Single-residue changes in a nanobody designed against a STAS domain-containing protein

The target was a STAS domain-containing protein from Beijerinckiaceae, possibly one domain of a longer chain: MGETQGNTAPSNRAQEPRRARIVELPAALDLKAAAPLVAELLACRGDELLVDASRVERLGGQCLQALMSAAMTWKADELPLAIVDASQDFIDGLRRFGVALEDLTDRDFTK

The starting binder was a nanobody (VHH) of 112 residues: EVQLVESGGGLVQAGGSLRLSCVASGITLGDNGTAWYRQPPGNERDWVATIHKKYTLYADSVKGRFTVSRDNAKNTLYLQMNSLEPEDTATYYCWDRKEDIWGQGTLVTVSS

The two are predicted to dock like this:
Amino acid sequence: MGETQGNTAPSNRAQEPRRARIVELPAALDLKAAAPLVAELLACRGDELLVDASRVERLGGQCLQALMSAAMTWKADELPLAIVDASQDFIDGLRRFGVALEDLTDRDFTK
Amino acid sequence: EVQLVESGGGLVQAGGSLRLSCVASGITLGDNGTAWYRQPPGNERDWVATIHKKYTLYADSVKGRFTVSRDNAKNTLYLQMNSLEPEDTATYYCWDRKEDIWGQGTLVTVSS
């Protein structure tokens, strides 16, 4: 039994301390970014979350679905999630999908 | 060269107050996520608070008792700690997310 599976299991990284309770969205929120985004969001579950959308240049449907799912999850947990400093490209992306920024963010998060 | 230096730790009685400082050189604090963490003796490092731009976040265990603020002229982040409890005993660290660097820590001991 020389396998290292128990020492390197990726699922246990979701339990490691979250450093800043900030998720900074990458410039390209395309299909390849969706799985890493879901993983990062799930790693932050259980705490208030700040999502910085300032560097976003492209927004794809899979990543938008991940963000909408996160907004619903945090709301069900009764914890705030805020999208802050959204770039114009992010806002334009939301508009193209018919989603209002208000549907994703809790404006009372930073009171 | 980028550095973070914490100071202001010490011995304080339960119910007391203490203000920690984190002074940065080589970076601007708070605009790209700067956090306070603490490591109780024999335990893992726990998140305490974050400042990012004009936004602040707090762990539930410190909410209402601790306040993060900054002085941009001094490039300094403060952690004002009020109503201290023995469970707040820890080494407190400043961490900058952008550069992924930690300070050396400052020890806070709260006696009962």
């Amino acid at each position: 039994m020389g396998e290292t599976q128990g020492n390197t299991a990726p699922s246990n990284r979701a339990q490691e301390p979250r450093r800043a309770r900030i998720v900074e969205l990458p410039a390209a929120l395309d299909l390849k970014a969706a799985a890493p985004l879901v993983a990062e969001l799930l790693a932050c579950r259980g705490d208030e979350l700040l999502v910085d959308a300032s560097r976003v240049e492209r927004l794809g449907g899979q990543c938008l679905q991940a963000l909408m799912s996160a907004a619903m999850t945090w709301k069900a947990d009764e914890l705030p999630l805020a999208i802050v400093d959204a770039s114009q490209d992010f806002i334009d992306g939301l508009r193209r999908f018919g989603v209002a920024l208000e549907d994703l963010t809790d404006r009372d998060f930073t009171k | 060269e980028v550095q973070l230096v914490e100071s202001g730790g010490g011995l304080v009685q339960a119910g007391g107050s203490l203000r920690l400082s984190c002074v940065a050189s080589g970076i601007t604090l708070g605009d790209n996520g700067t956090a306070w963490y603490r490591q109780p003796p024999g335990n893992e490092r726990d998140w305490v608070a974050t400042i990012h731009k004009k936004y602040t976040l707090y762990a539930d265990s410190v909410k209402g008792r601790f306040t993060v603020s900054r002085d941009n002229a001094k490039n300094t982040l403060y952690l004002q700690m009020n109503s201290l409890e023995p469970e707040d005993t820890a080494t407190y660290y400043c961490w900058d997310r952008k550069e992924d660097i930690w300070g050396q820590g400052t020890l806070v001991t709260v006696s009962s």

The site comprised a loop near the target's N-terminus, including Arg19 and Ala20, and an adjoining strand surface bearing Ile22, Leu50 and Val84. Acidic target residues Glu24, Glu48, Asp52 and Asp85 bordered this nonpolar patch, as did the helical Phe109. The starting binder met the strands mainly with CDR2, and the loop mainly with framework and CDR3 residues. Numbering runs sequentially along each chain and follows no antibody scheme. All structures and binding effects described here were predicted by computation, and none was measured. Each mutant was compared with its parent, the best design at that point.

Changing Tyr55 to Glu in CDR2 was predicted to be strongly deleterious. The tyrosine had rested against target Leu50 and Val84, whereas the mutant could not be placed on the target with confidence. Glutamate offered no ring to cover these side chains and would have brought negative charge near target Asp85, either of which could account for the result.

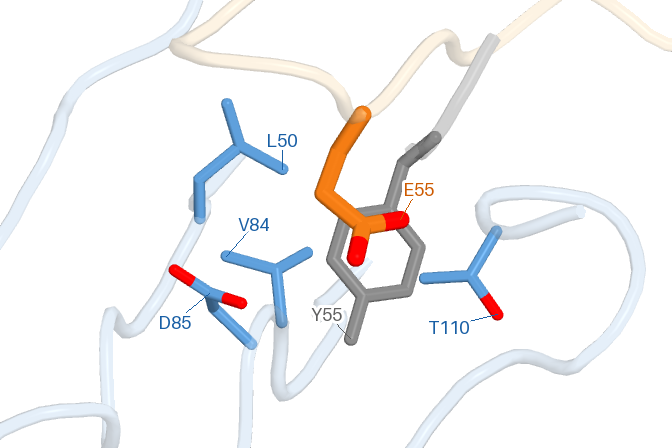
Tyr55 to Glu near target Leu50, Val84, Asp85 and Thr110, with the old side chain in gray, the new one in orange and target residues in blue. The close-ups each come from a single predicted structure, whose polar contacts are dashed; the text follows the consensus of the predictions, so the two can differ.

The CDR3 mutant Arg97 to His was inferior by the score. Arginine had lain against target Ile22 and Glu24 and formed a salt bridge with the latter. No reliable binding geometry emerged for the mutant. Histidine is shorter and mostly uncharged at neutral pH, so it probably could not maintain the ion pair.

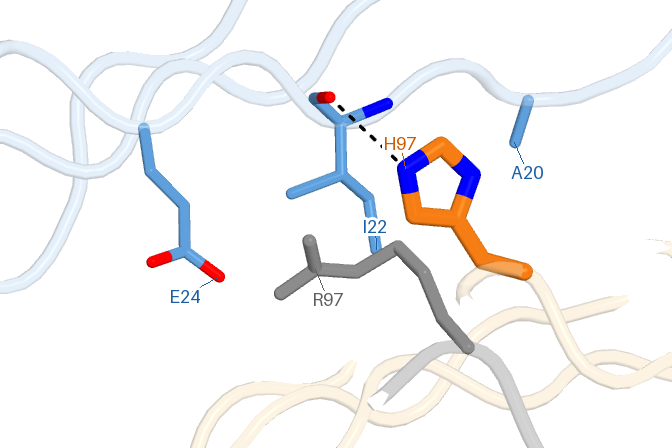
Arg97 to His, shown with target Ala20, Ile22 and Glu24.

For Thr50 to Tyr in CDR2, the prediction was strongly deleterious. The small threonine had hydrogen-bonded to the backbone of target Ala20 while touching Ala20 and Ile22. With tyrosine, the arrangement of the complex became uncertain. The ring may have fitted poorly so close to the target backbone, although no dependable model was available to show this.

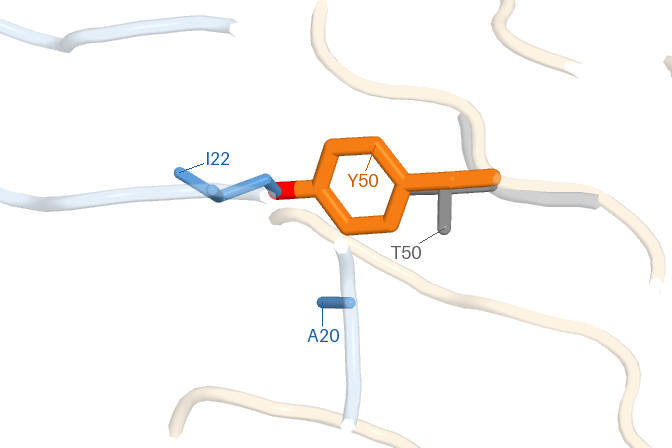
Thr50 to Tyr beside target Ala20 and Ile22, with the mutant laid onto the parent's pose.

His52 to Arg, also in CDR2, was far inferior by the score. Histidine had covered target Ile22 and Leu50 and made a hydrogen bond to target Asp52. Arginine could in principle have paired with that aspartate, yet the mutant found no convincing pose. This suggested that a ring over the nonpolar residues mattered more than a complementary charge.

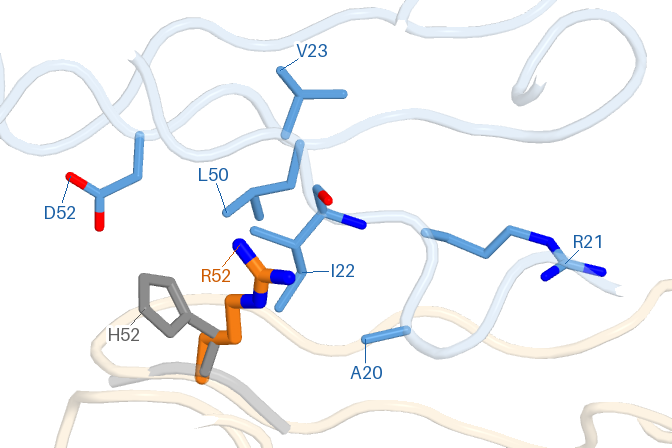
His52 to Arg laid onto the parent's pose, with target residues including Ile22, Leu50 and Asp52.

Replacing Asp100 with Trp in CDR3 was predicted to be beneficial. The aspartate's salt bridge to target Arg19 gave way to packing of the indole against target Pro17. The binder shifted, and its Trp95 also reached Pro17. Proline rings associate readily with aromatic faces, and this burial apparently outweighed the lost ion pair. The mutant became the parent.

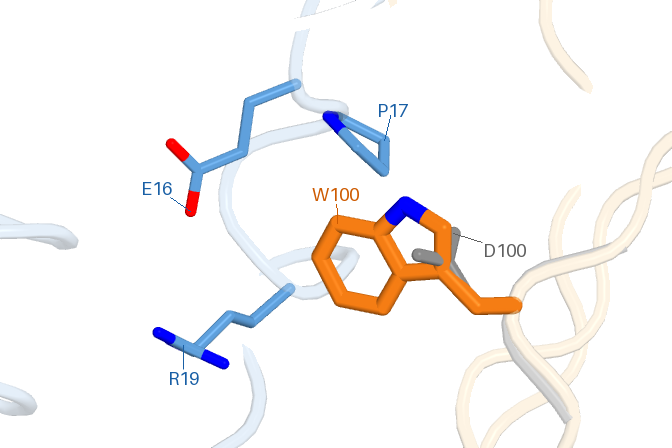
Asp100 to Trp near target Glu16, Pro17 and Arg19, with the old binder laid onto the new pose.

On the Trp100 parent, Arg97 to Met was predicted to be strongly deleterious. Arginine still contacted target Ile22 and paired with target Glu24, while the methionine mutant yielded no trustworthy complex. Methionine kept a long, flexible chain but removed the charge, which again pointed to the importance of the salt bridge.

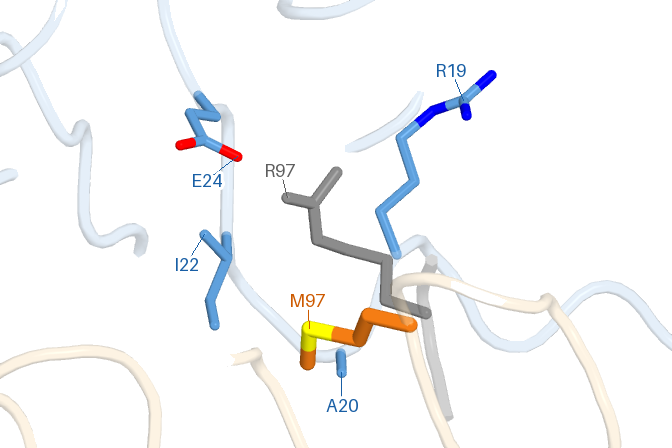
Arg97 to Met laid onto the parent's pose, with target Arg19, Ala20, Ile22 and Glu24.

Thr50 to Leu gave a mutant that was inferior by the score. Leucine preserved the contact with target Ile22, but the hydrogen bond to the Ala20 backbone disappeared and the binder moved. Binder Trp47 exchanged target Arg21 for Arg19, binder Tyr55 left target Leu50 and bonded to the Asp85 backbone, and binder Leu57 reached target Thr110. Binder His52 also lost its packing against target Asp52. With gains and losses so mixed, no single contact explained the decline.

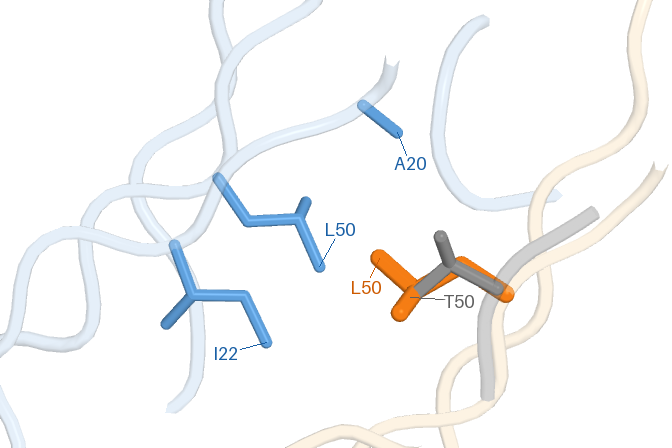
Thr50 to Leu, shown with target Ala20, Ile22 and Leu50.

The change His52 to Tyr was predicted to be strongly beneficial. Like histidine, tyrosine lay against target Ile22, Leu50 and Asp52 and hydrogen-bonded to Asp52, but the framework settled differently on the target loop. Binder Tyr37 gained a hydrogen bond to the Arg18 backbone, binder Asp46 formed a salt bridge with Arg19, and binder Trp47 moved from Arg21 to Arg19. Binder Thr50 lost its bond to target Ala20 and its packing on Ile22. The longer aromatic side chain plausibly kept the same partners while allowing a better overall seating. Tyr52 was carried forward with Trp100.

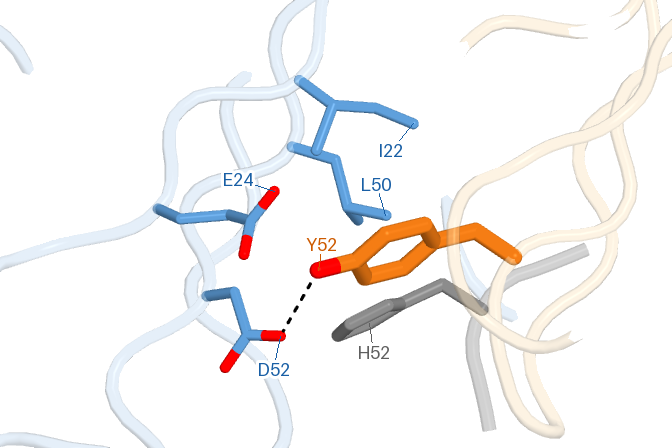
His52 to Tyr among target Ile22, Glu24, Leu50 and Asp52.

In that background, Tyr55 to His was superior by the score. The tyrosine had touched target Val84, Asp85 and Thr110, with hydrogen bonds to both the side chain and backbone of Asp85. Histidine kept the packing on Val84 and Asp85 and the side-chain bond, but gave up the other two contacts. The pose adjusted, bringing binder Trp47 against target Phe109. The smaller ring may have permitted this aromatic contact while still providing the flat surface and hydrogen-bond donor that glutamate lacked. His55 joined Tyr52 and Trp100 in the parent.

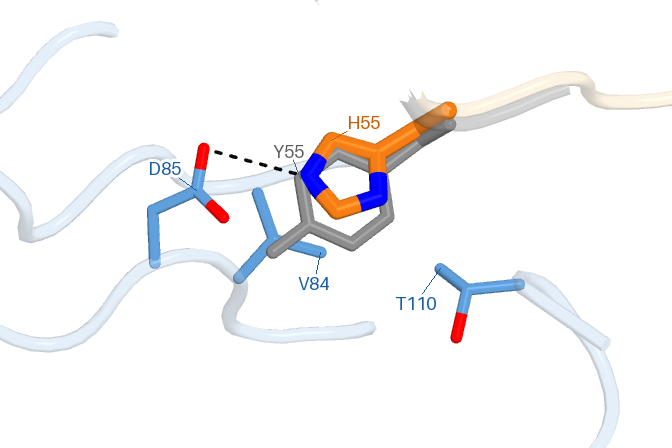
Tyr55 to His beside target Val84, Asp85 and Thr110.

Leu57 to Ile in CDR2 was predicted to be neutral. Both isomers nestled against target Leu50, Phe109 and Thr110, so this largely nonpolar patch seemed indifferent to where the side chain branched. The parent retained leucine.

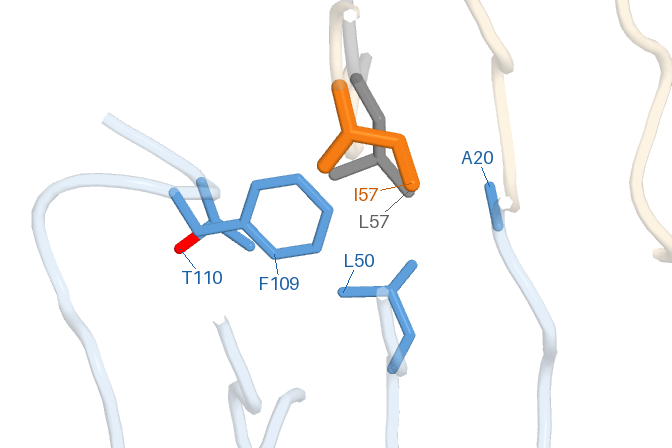
Leu57 to Ile, shown with target Ala20, Leu50, Phe109 and Thr110.

The Leu57 to Arg mutant was far inferior by the score. Arginine formed a salt bridge with target Glu48 and touched Ala20 and Phe109, but abandoned Leu50 and Thr110. As the binder shifted, its Trp47 gained target Arg18 and lost Phe109, its Tyr37 left target Pro17, and its Asp46 separated from target Arg19. The new ion pair evidently did not compensate for the lost packing and the disturbed framework contacts.

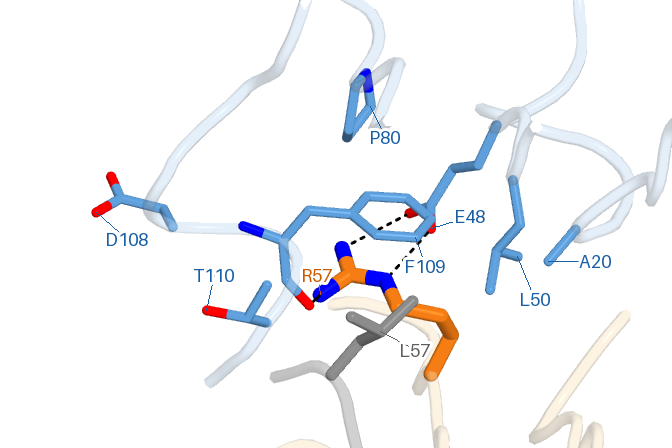
Leu57 to Arg with nearby target residues, including Glu48, Leu50, Phe109 and Thr110.

A strongly deleterious effect was predicted for Tyr52 to Arg. The parent's tyrosine spanned target Ile22, Leu50 and Asp52, and without it the binder had no well-defined placement. Arginine had now fared poorly here in two backgrounds, consistent with a need for a ring that both covered the strand surface and hydrogen-bonded to the aspartate.

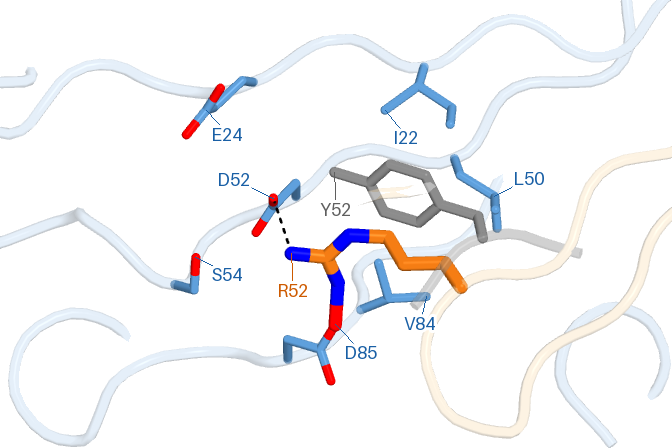
Tyr52 to Arg with surrounding target residues, including Ile22, Leu50 and Asp52.

Reverting Trp100 to Asp was predicted to be strongly deleterious. In this parent the indole lay along target Asn12, Gln15 and Glu16. Aspartate made no persistent contact and did not recover its original salt bridge. The pose also changed, separating binder Tyr37, Asp46 and Trp47 from target Pro17, Arg19 and Phe109, respectively. Tryptophan therefore appeared to support the wider interface as well as its own patch.

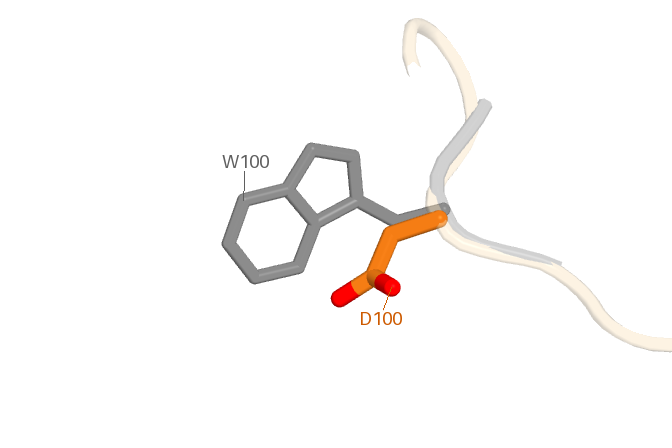
Trp100 to Asp, with the old binder laid onto the new pose and no target residue close enough to be drawn.

With Leu57 changed to Val, the predicted effect was neutral. Although one carbon smaller, valine still reached target Leu50, Phe109 and Thr110. Aliphatic character seemed to count for more than exact size, and the parent was unchanged.

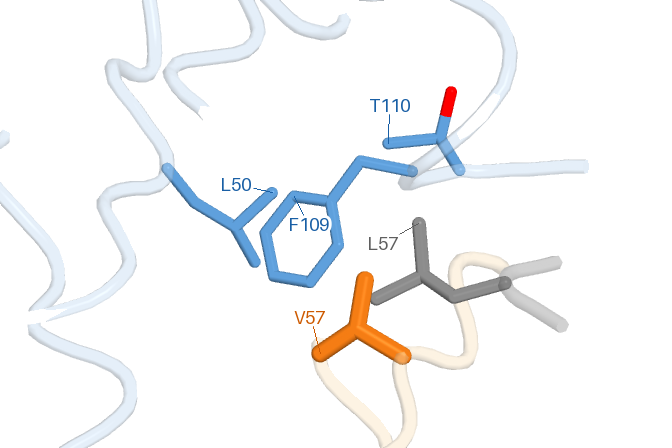
Leu57 to Val against target Leu50, Phe109 and Thr110.

Leu57 to His was far inferior by the score. Histidine remained against target Leu50 and Phe109 and lost only Thr110, a small difference that did not by itself explain so large a drop. Burying a polar, planar imidazole against nonpolar side chains may have carried a cost that aliphatic residues avoided.

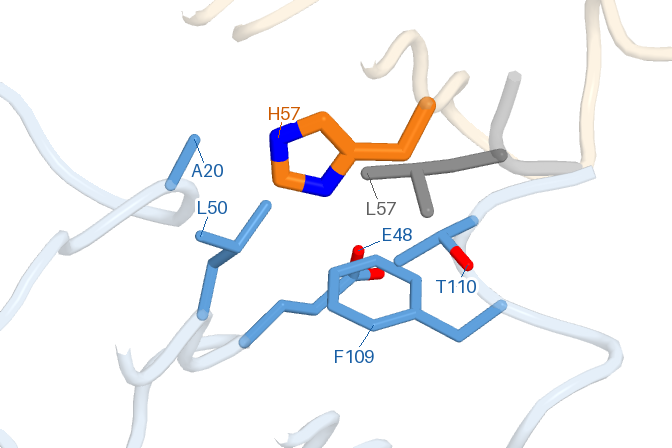
Leu57 to His, shown with target Ala20, Glu48, Leu50, Phe109 and Thr110.

Arg97 to Met, repeated on the parent containing Tyr52, His55 and Trp100, was predicted to be strongly deleterious. Here arginine packed against target Ile22, hydrogen-bonded to its backbone and paired with Glu24, despite lying near the like-charged target Arg13. Methionine lay along target Ala20, Arg21 and Ile22 but made neither polar interaction. In the altered pose, binder Tyr37 traded target Pro17 for contacts with Arg18, Arg19 and Ala20, while binder Asp46 and Trp47 both lost target Arg19. Added packing and relief of the possible repulsion apparently could not replace the arginine's polar anchoring.

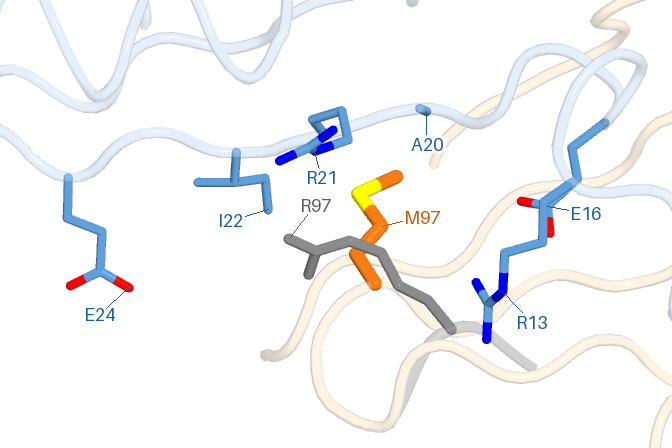
Arg97 to Met with nearby target residues, including Arg13, Ala20, Arg21, Ile22 and Glu24.

The CDR2 change Thr56 to Ser was predicted to be neutral. Either side chain only grazed target Phe109 and Thr110, so the removed methyl group presumably contributed little. Threonine stayed in the parent.

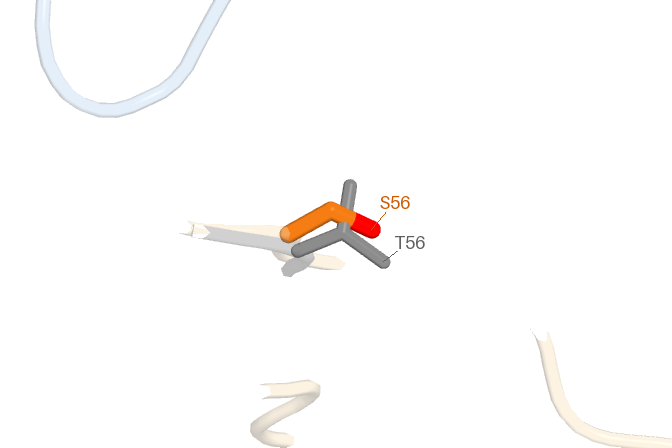
Thr56 to Ser, with no target residue close enough to be drawn.

Substituting Lys for Leu57 left the mutant far inferior by the score. Lysine paired with target Glu48 and kept contact with Phe109, but lost Leu50 and Thr110. The accompanying shift broke the salt bridge from binder Asp46 to target Arg19 and parted binder Trp47 from target Phe109. As with arginine, satisfying the charge seemed to draw the side chain away from the patch that leucine had covered.

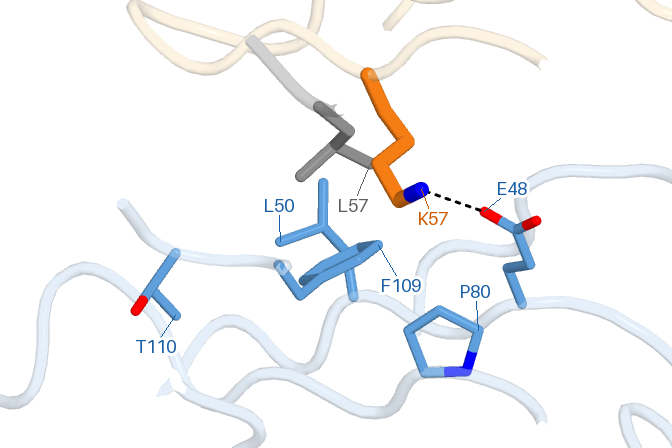
Leu57 to Lys, shown with target Glu48, Leu50, Pro80, Phe109 and Thr110.

Thr50 to Trp was predicted to be deleterious. Threonine had only marginal contact with target Ala20 and Ile22 in this parent, whereas tryptophan packed against both and hydrogen-bonded to the Ala20 backbone. These added contacts did not account for the outcome. Tyrosine, leucine and tryptophan had all fared worse than threonine, suggesting that extra bulk here carried a cost, though not one proportional to size.

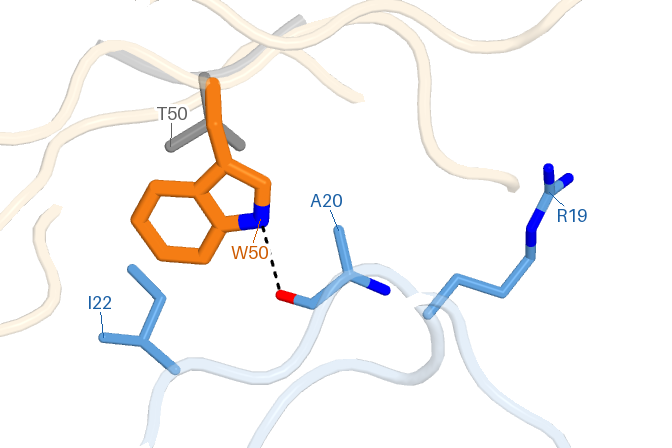
Thr50 to Trp beside target Arg19, Ala20 and Ile22.

The best design overall carried His52 to Tyr, Tyr55 to His and Asp100 to Trp. It was far superior to the starting binder by the score, and its interface was predicted with confidence.

Its sequence was: EVQLVESGGGLVQAGGSLRLSCVASGITLGDNGTAWYRQPPGNERDWVATIYKKHTLYADSVKGRFTVSRDNAKNTLYLQMNSLEPEDTATYYCWDRKEWIWGQGTLVTVSS

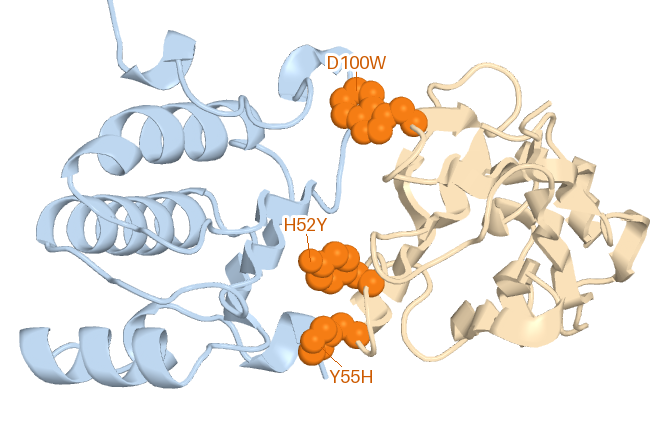
The whole final complex, with the target in pale blue, the binder in pale orange and the side chains that differ from the start as orange spheres.

Taken together, the predictions favored rings with hydrogen-bond donors where the target's nonpolar strand surface met its aspartates: binder Tyr52 over target Ile22, Leu50 and Asp52, and binder His55 against target Val84 and Asp85. They favored a branched aliphatic residue at binder position 57, where Leu, Ile and Val served about equally against target Leu50, Phe109 and Thr110. In CDR3, they preferred Arg97 for its salt bridge to target Glu24 and backbone bond to Ile22, and a large aromatic Trp100 along target Asn12, Gln15 and Glu16. Binder Tyr37, Asp46, Trp47, Trp95 and Trp102 held the target loop from Pro17 to Ala20, and binder Lys53 paired with target Asp52 and Asp85, although none of these positions was varied. Binder position 56 tolerated either Thr or Ser.

The predictions disfavored larger residues in place of binder Thr50, arginine at 52, acidic residues at 55 or 100, basic or polar residues at 57, and loss of the arginine at 97. Although the site was rich in acidic residues, the positive charges introduced near them were all predicted to weaken binding, probably because they displaced side chains better suited to the nonpolar surface in between.